A binder for this site on a bacterial DUF1080 domain-containing protein has to cover hydrophobic side chains displayed on β-strands while accommodating the polar groups around them. Burying the former is favorable, but burying the latter without hydrogen-bond partners has a cost.

Target sequence: MNSFIGTWQDQGNAKITITGSQNFLTVTYNNGRGPFQGFEIDLTSPVINVNFTDDAPFVGVLGINNGKTQIFWINATVWTKI

Starting binder sequence: HKTPAQIYLEFLISVHEILGEAVAYYRRLGRSGDGTRATARERANPLARAYDSVAAEIEREKAAQ

Backbone model:
Amino acid sequence: MNSFIGTWQDQGNAKITITGSQNFLTVTYNNGRGPFQGFEIDLTSPVINVNFTDDAPFVGVLGINNGKTQIFWINATVWTKI
Amino acid sequence: HKTPAQIYLEFLISVHEILGEAVAYYRRLGRSGDGTRATARERANPLARAYDSVAAEIEREKAAQ
Repeated sequence: MNSFIGTWQDQGNAKITITGSQNFLTVTYNNGRGPFQGFEIDLTSPVINVNFTDDAPFVGVLGINNGKTQIFWINATVWTKI
Repeated sequence: HKTPAQIYLEFLISVHEILGEAVAYYRRLGRSGDGTRATARERANPLARAYDSVAAEIEREKAAQ
């Protein structure tokens, strides 16, 4: 089971869909940006690495904040699961 | 040629270093004051938990090789 699979919203209201199987993920924005390839490390604190080929690769971590499931990216971006 | 296991171990080590740098950064930011402390802490805590989890996975992977 992969906790990153689903639909997410960033702080600027862009919607992002993460799909995939096993540890290999595809990240697609609703505005057509992407697809980007990602890899998940299935740990107690799940970690994702995504190659945003139009920017840079980033590492994100899954967490719960105020009852919300979020991805905390190292570049200060936060995605919230819808 | 590196084996898939060696590639994975190198990836884990790289992720571990990135997480450690990010934790240090947000903890420094949280000490700056001016209303950013709670936000910096909120970002540092999940990164630190992931940092520890990746460290444990590195040790498990080393033992398997």

The 65-residue minibinder meets the site with two helices, and all mutations are in the binder. The structures and binding effects described here are plausible, but they are computed predictions, not measurements.

Q: How does Ala22→Gly + Arg49→Ala compare with the starting design?

A: It scores below it. Ala22, in helix 1, rests on target Ile74, while Arg49, in helix 2, grazes target Ser45. With both shortened, the binder has no reliable placement on the target, and neither mutation can be blamed individually.

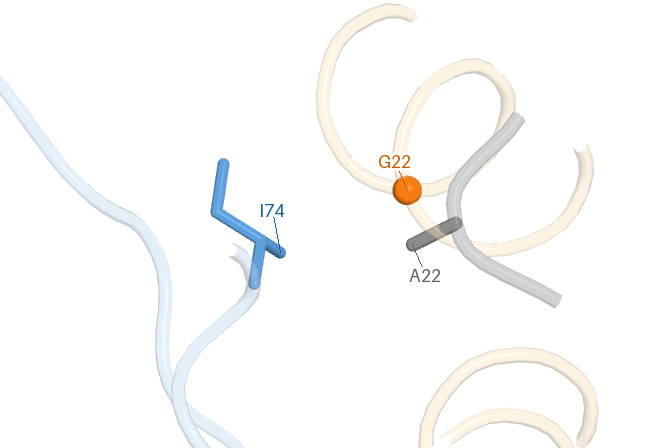
Ala22→Gly beside target Ile74, with the old side chain gray, the new residue orange and target residues blue. Only one of the repeated predictions is pictured each time, with dashes for its possible hydrogen bonds; the text goes by what most predictions agree on, which may be fewer bonds.

Q: What does Ala22→Ile + Arg43→Val do?

A: The predicted effect is negative. Arg43, in helix 2, lies against target Ala76 and hydrogen-bonds to its backbone, which a valine side chain cannot do. Isoleucine may also crowd target Ile74. Either could contribute, but the candidate's binding geometry is uncertain.

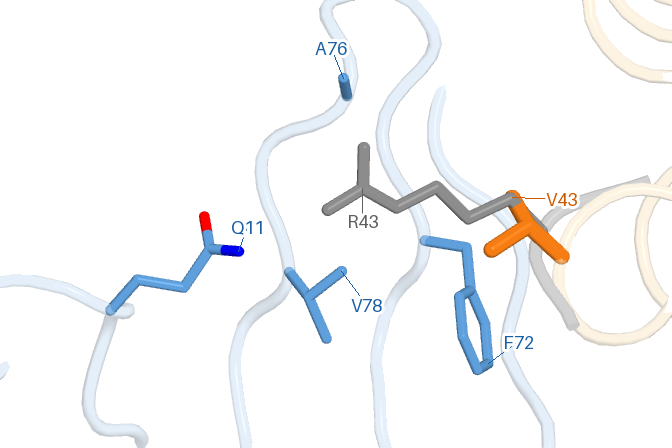
Arg43→Val among target Gln11, Phe72, Ala76 and Val78.

Q: How does Glu42→Trp + Glu57→Asn, in helix 2, fare?

A: This pair scores below the start. Glu42 only brushes target Asn65, whereas Glu57 leans on target Leu43. The mutations remove two negative charges, add a bulky ring and shorten the reach toward Leu43. No dependable complex emerges to show which matters.

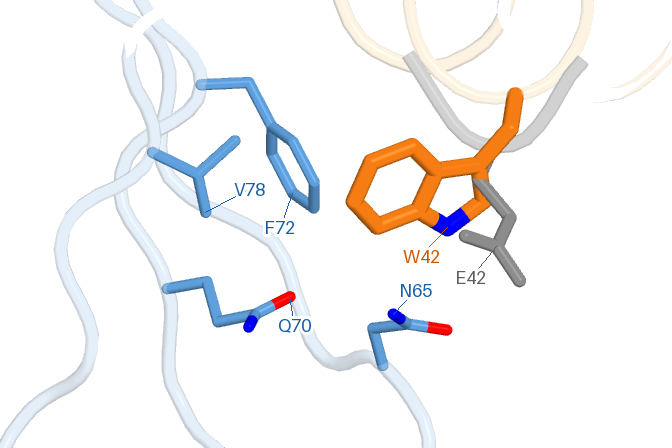
Glu42→Trp with target Asn65, Gln70, Phe72 and Val78.

Q: What about Tyr8→His + Phe11→Val, in helix 1?

A: Against the start, the predicted effect is negative. Tyr8 meets target Phe39, and Phe11 spreads over target Phe39, Ile41 and Asn49. Smaller side chains probably cover this largely hydrophobic patch less well, although the new contacts are unresolved.

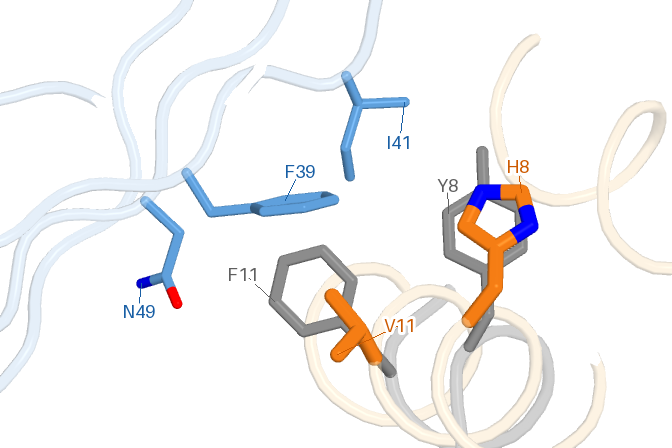
Tyr8→His + Phe11→Val near target Phe39, Ile41 and Asn49.

Q: And Phe11→Pro on its own?

A: It scores below the starting design, with no convincing docked arrangement. Proline removes the aromatic ring from target Phe39, Ile41 and Asn49. It also lacks the backbone NH used in helical hydrogen bonds, so it may distort helix 1.

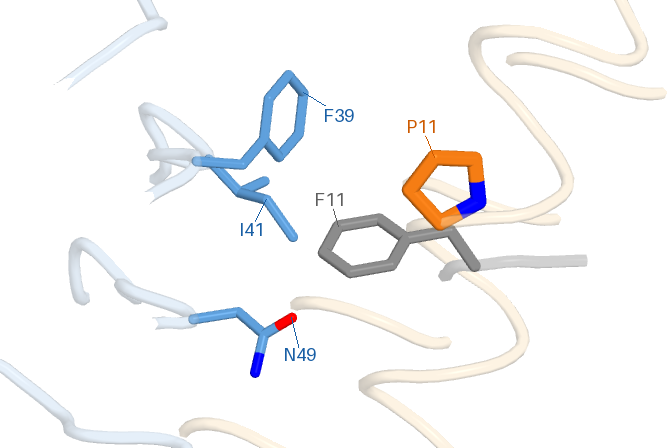
Phe11→Pro facing target Phe39, Ile41 and Asn49.

Q: What happens with Glu57→Ile?

A: The predicted effect is negative. Glutamate contacts target Leu43, so a hydrophobic replacement might seem suitable, yet the candidate cannot be placed reliably. Perhaps the flexible glutamate fits better, offering its methylene groups to the leucine while its charge stays in water.

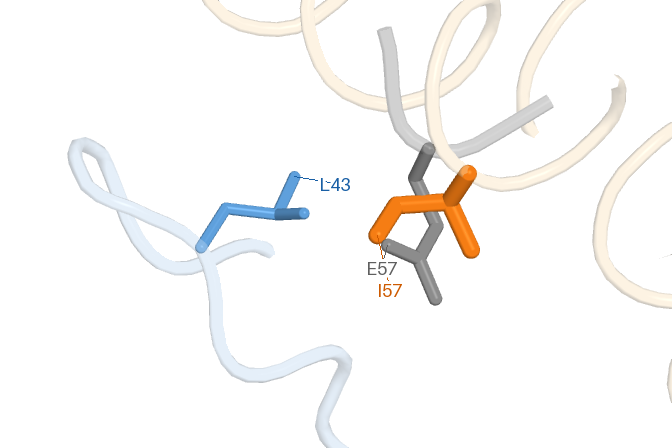
Glu57→Ile next to target Leu43.

Q: Where does Val15→Leu + Arg49→Tyr land?

A: It scores below the start. Val15, in helix 1, sits against target Ile41, where a longer side chain may not fit. Tyrosine meanwhile replaces a flexible, charged residue near target Ser45 with a rigid ring. The placement is uncertain, and the two effects cannot be separated.

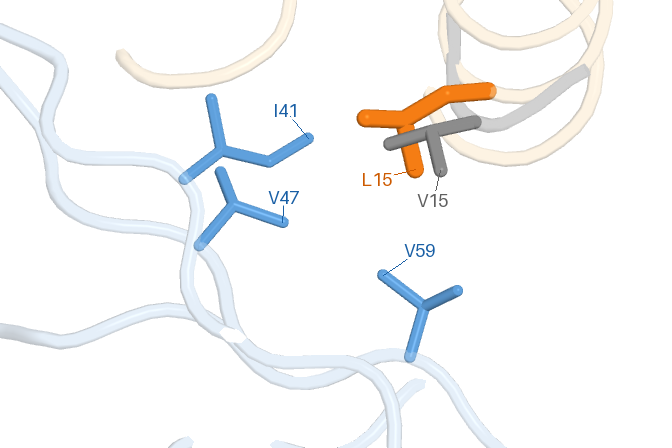
Val15→Leu among target Ile41, Val47 and Val59.

Q: How does Glu57→Tyr compare?

A: The candidate scores below the start. An aromatic ring could in principle cover target Leu43, but no trustworthy complex supports that. With isoleucine also unfavorable, extra hydrophobic surface does not appear to be what this position needs.

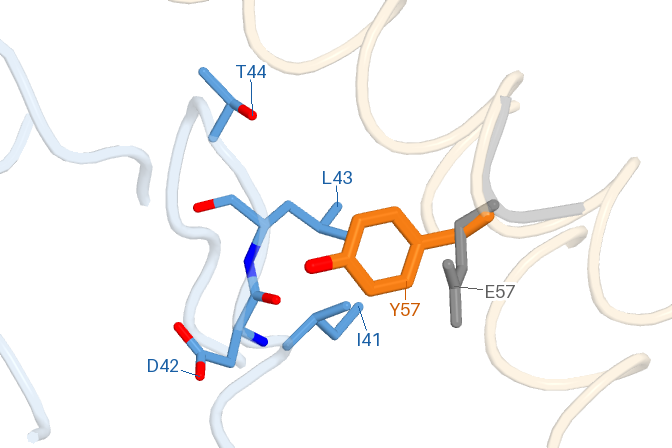
Glu57→Tyr, overlaid on the earlier design's pose, with target Ile41, Asp42, Leu43 and Thr44.

Q: What is the effect of Val15→Phe?

A: It is predicted to be negative. Both residues are hydrophobic, which suggests a problem of shape: valine already reaches target Ile41, and a large ring may push the helix away. The new contacts are too uncertain to confirm this.

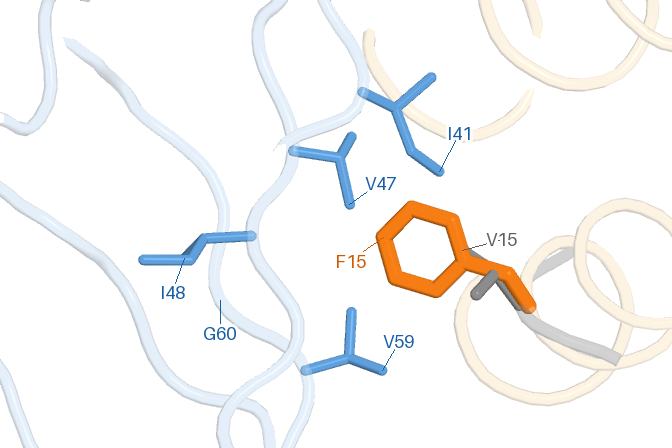
Val15→Phe, superimposed on the earlier design's pose, near target Ile41, Val47 and Val59.

Q: How does Ala50→Asp, in helix 2, fare?

A: It scores below the starting design and has no well-defined binding mode. The alanine methyl rests on target Val61. Aspartate would press a charge against that nonpolar surface, probably shedding water without gaining a partner.

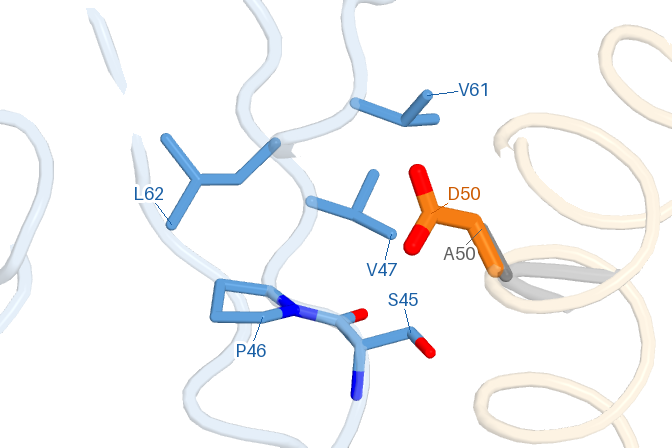
Ala50→Asp, placed on the earlier design's pose, near target Ser45, Val47 and Val61.

Q: What does Tyr26→Thr do in helix 1?

A: The predicted effect is positive, making this the best design so far. Tyrosine hydrogen-bonds to the backbone of target Ile74 and Ala76; threonine gives up those bonds but still touches Ala76. Binder Tyr25 now meets target Asn75, and binder Arg43 meets target Phe72. The smaller residue may let its neighbors settle closer, and Thr26 is carried forward.

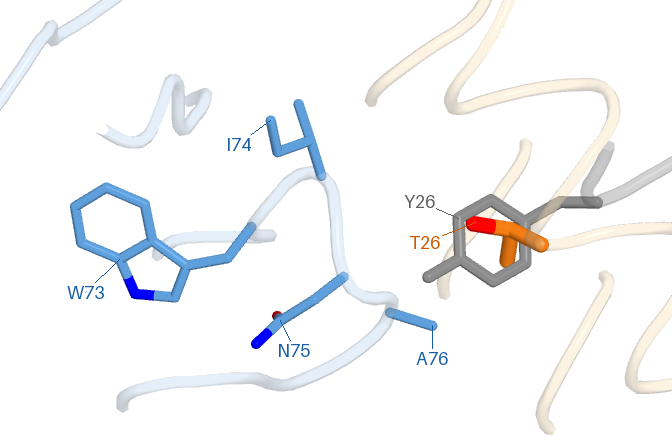
Tyr26→Thr alongside target Trp73, Ile74, Asn75 and Ala76.

Q: On that background, what comes of Ala22→Val + Tyr25→Leu?

A: It scores far below the best design so far, and its placement becomes unreliable. Valine adds branched bulk where alanine meets target Ile74, while leucine removes the ring lying on target Asn75. Crowding, lost packing or both could be responsible.

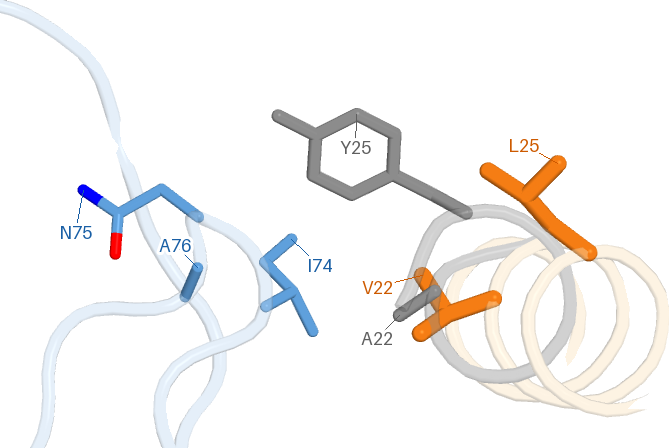
Ala22→Val + Tyr25→Leu by target Ile74, Asn75 and Ala76.

Q: How about Glu42→Ser?

A: The predicted effect is negative. Glutamate lightly touches target Asn65 and Phe72, while serine keeps only the glancing contact with Phe72. Binder Thr26 also loses its packing against target Ala76. Serine may be too short to reach the polar Asn65.

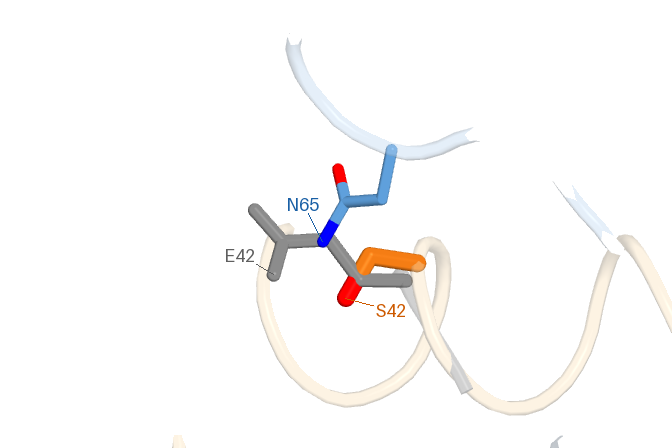
Glu42→Ser near target Asn65.

Q: And Glu42→Leu?

A: This candidate scores far below the Thr26 design, with no credible docked structure. Leucine is longer than serine but offers no polar group to target Asn65. Together, the results suggest that position 42 needs both reach and polarity.

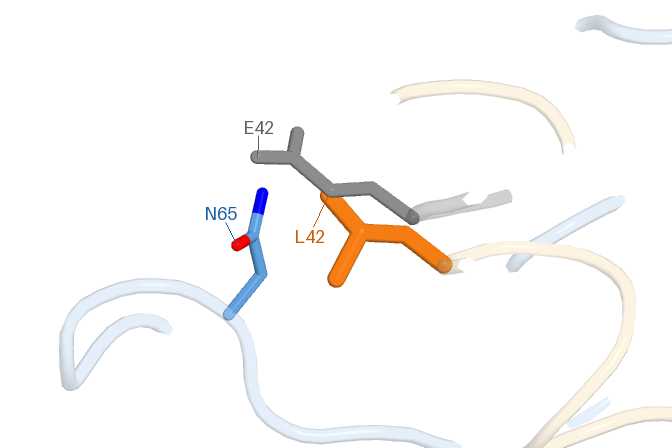
Glu42→Leu near target Asn65.

Q: What happens with Ser53→Leu, in helix 2?

A: It scores below the best design so far. In that design, Ser53 hydrogen-bonds to target Ser45, which a leucine side chain cannot do. On this background the loss apparently goes uncompensated, though where the leucine sits is uncertain.

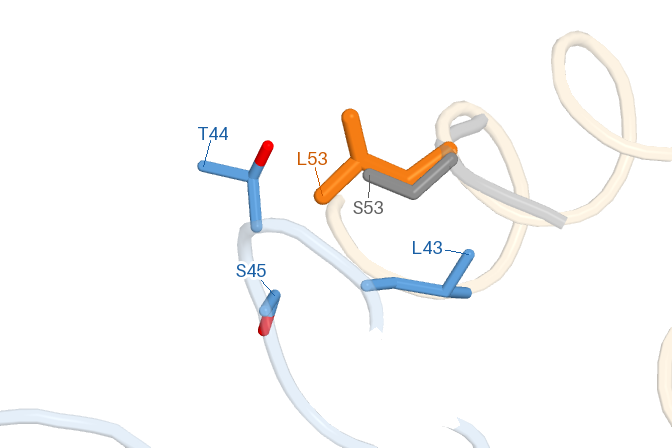
Ser53→Leu beside target Leu43, Thr44 and Ser45.

Q: What does Ala22→Gly alone do to the Thr26 design?

A: The predicted effect is large and positive, and Gly22 is kept. Glycine only skims target Ile74, where alanine packed, but contacts form elsewhere: binder Tyr25 reaches target Ala76, binder Leu47 meets target Trp73, and binder Glu42 hydrogen-bonds to target Asn65. Binder Val54 leaves target Leu43.

Glycine usually destabilizes a helix, but removing the methyl may allow a closer fit here. The earlier Gly22 candidate also carried Arg49→Ala and still had Tyr26, either of which could have masked the benefit.

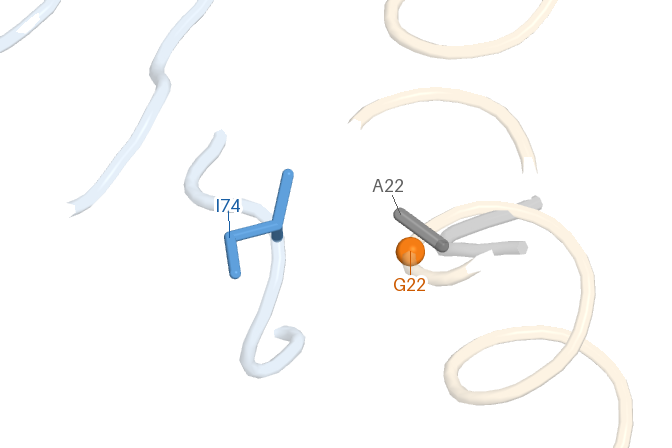
Ala22→Gly opposite target Ile74.

Q: How does adding Ile18→Arg + Ser53→Leu turn out?

A: It scores above the best design so far, and both mutations are retained. In helix 1, Arg18 preserves isoleucine's contacts with target Val59 and Ile74, plausibly through its hydrocarbon stem. Ser53 by now only brushes target Leu43 and Ser45, whereas leucine nestles against target Thr44 and Ser45. There is no longer a serine hydrogen bond to lose, which may explain the contrast with Ser53→Leu alone, but neither mutation can claim the gain.

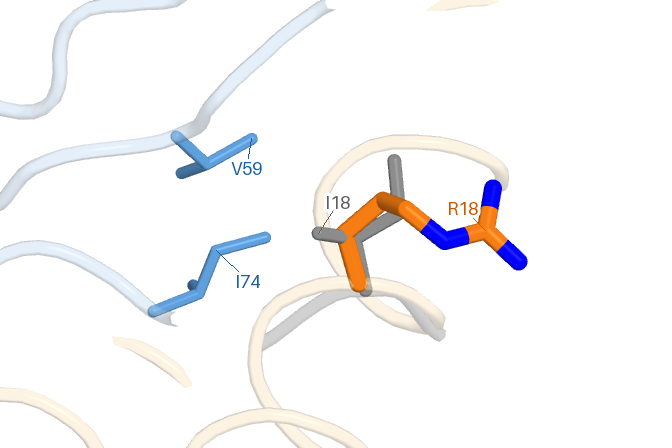
Ile18→Arg with target Val59 and Ile74.

Q: What follows from Leu47→Val + Arg49→Met, in helix 2?

A: The predicted effect is strongly negative, so neither is kept. Leu47 fits against target Val61, Phe72, Trp73 and Ile74, which the shorter valine hardly reaches. Methionine turns Arg49's hydrogen bond to target Ser45 into a faint touch, and binder Arg43 loses its bond to the backbone of target Ala76. Both packing and polar losses may contribute.

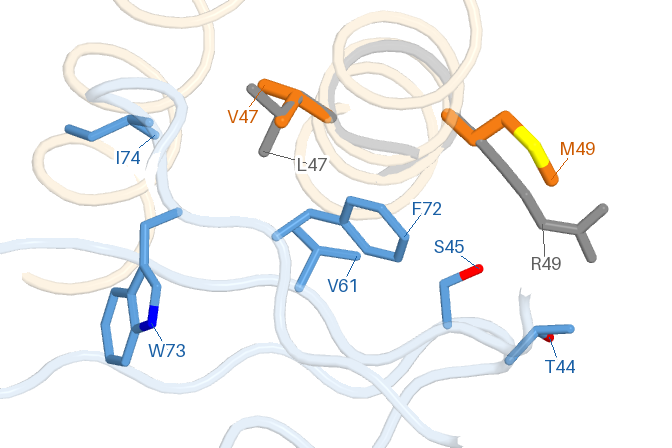
Leu47→Val + Arg49→Met with target Thr44, Ser45, Val61, Phe72, Trp73 and Ile74.

The best design overall carries Ile18→Arg + Ala22→Gly + Tyr26→Thr + Ser53→Leu. It scores far above the start, with a confidently predicted interface.

Final sequence: HKTPAQIYLEFLISVHERLGEGVAYTRRLGRSGDGTRATARERANPLARAYDLVAAEIEREKAAQ

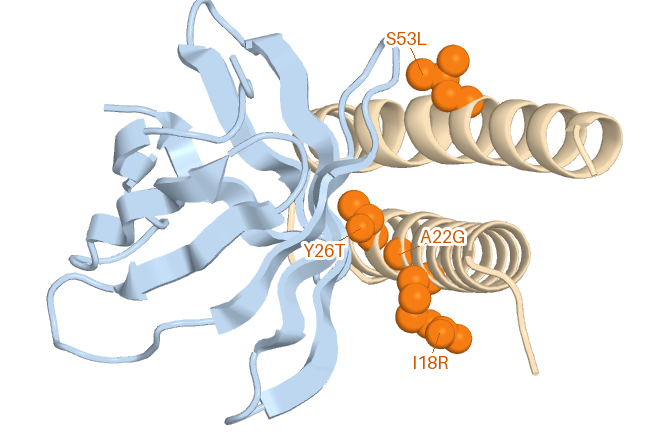
The final complex, with the target pale blue, the binder pale orange and side chains changed from the start as orange spheres.

Against this target, the predictions favor a closely fitted hydrophobic center: an aromatic binder Phe11 over target Phe39 and Ile41, a compact Val15 on target Ile41 and Val59, Leu47 reaching target Val61 and Phe72 through Ile74, and a small Ala50 on target Val61. Facing target Ile74 to Ala76, they favor small binder residues, Gly22 and Thr26, beside the ring of Tyr25.

Around that center, they favor long polar side chains, with binder Glu42, Arg43 and Arg49 hydrogen-bonding to target Asn65, the Ala76 backbone and Ser45, respectively, and binder Glu57 lying on target Leu43. Binder Arg18 and Leu53 are supported only as a pair. The predictions argue against extra bulk at binder position 15 and probably 22, proline at 11, aspartate at 50, and hydrophobic replacements for the glutamates at 42 and 57.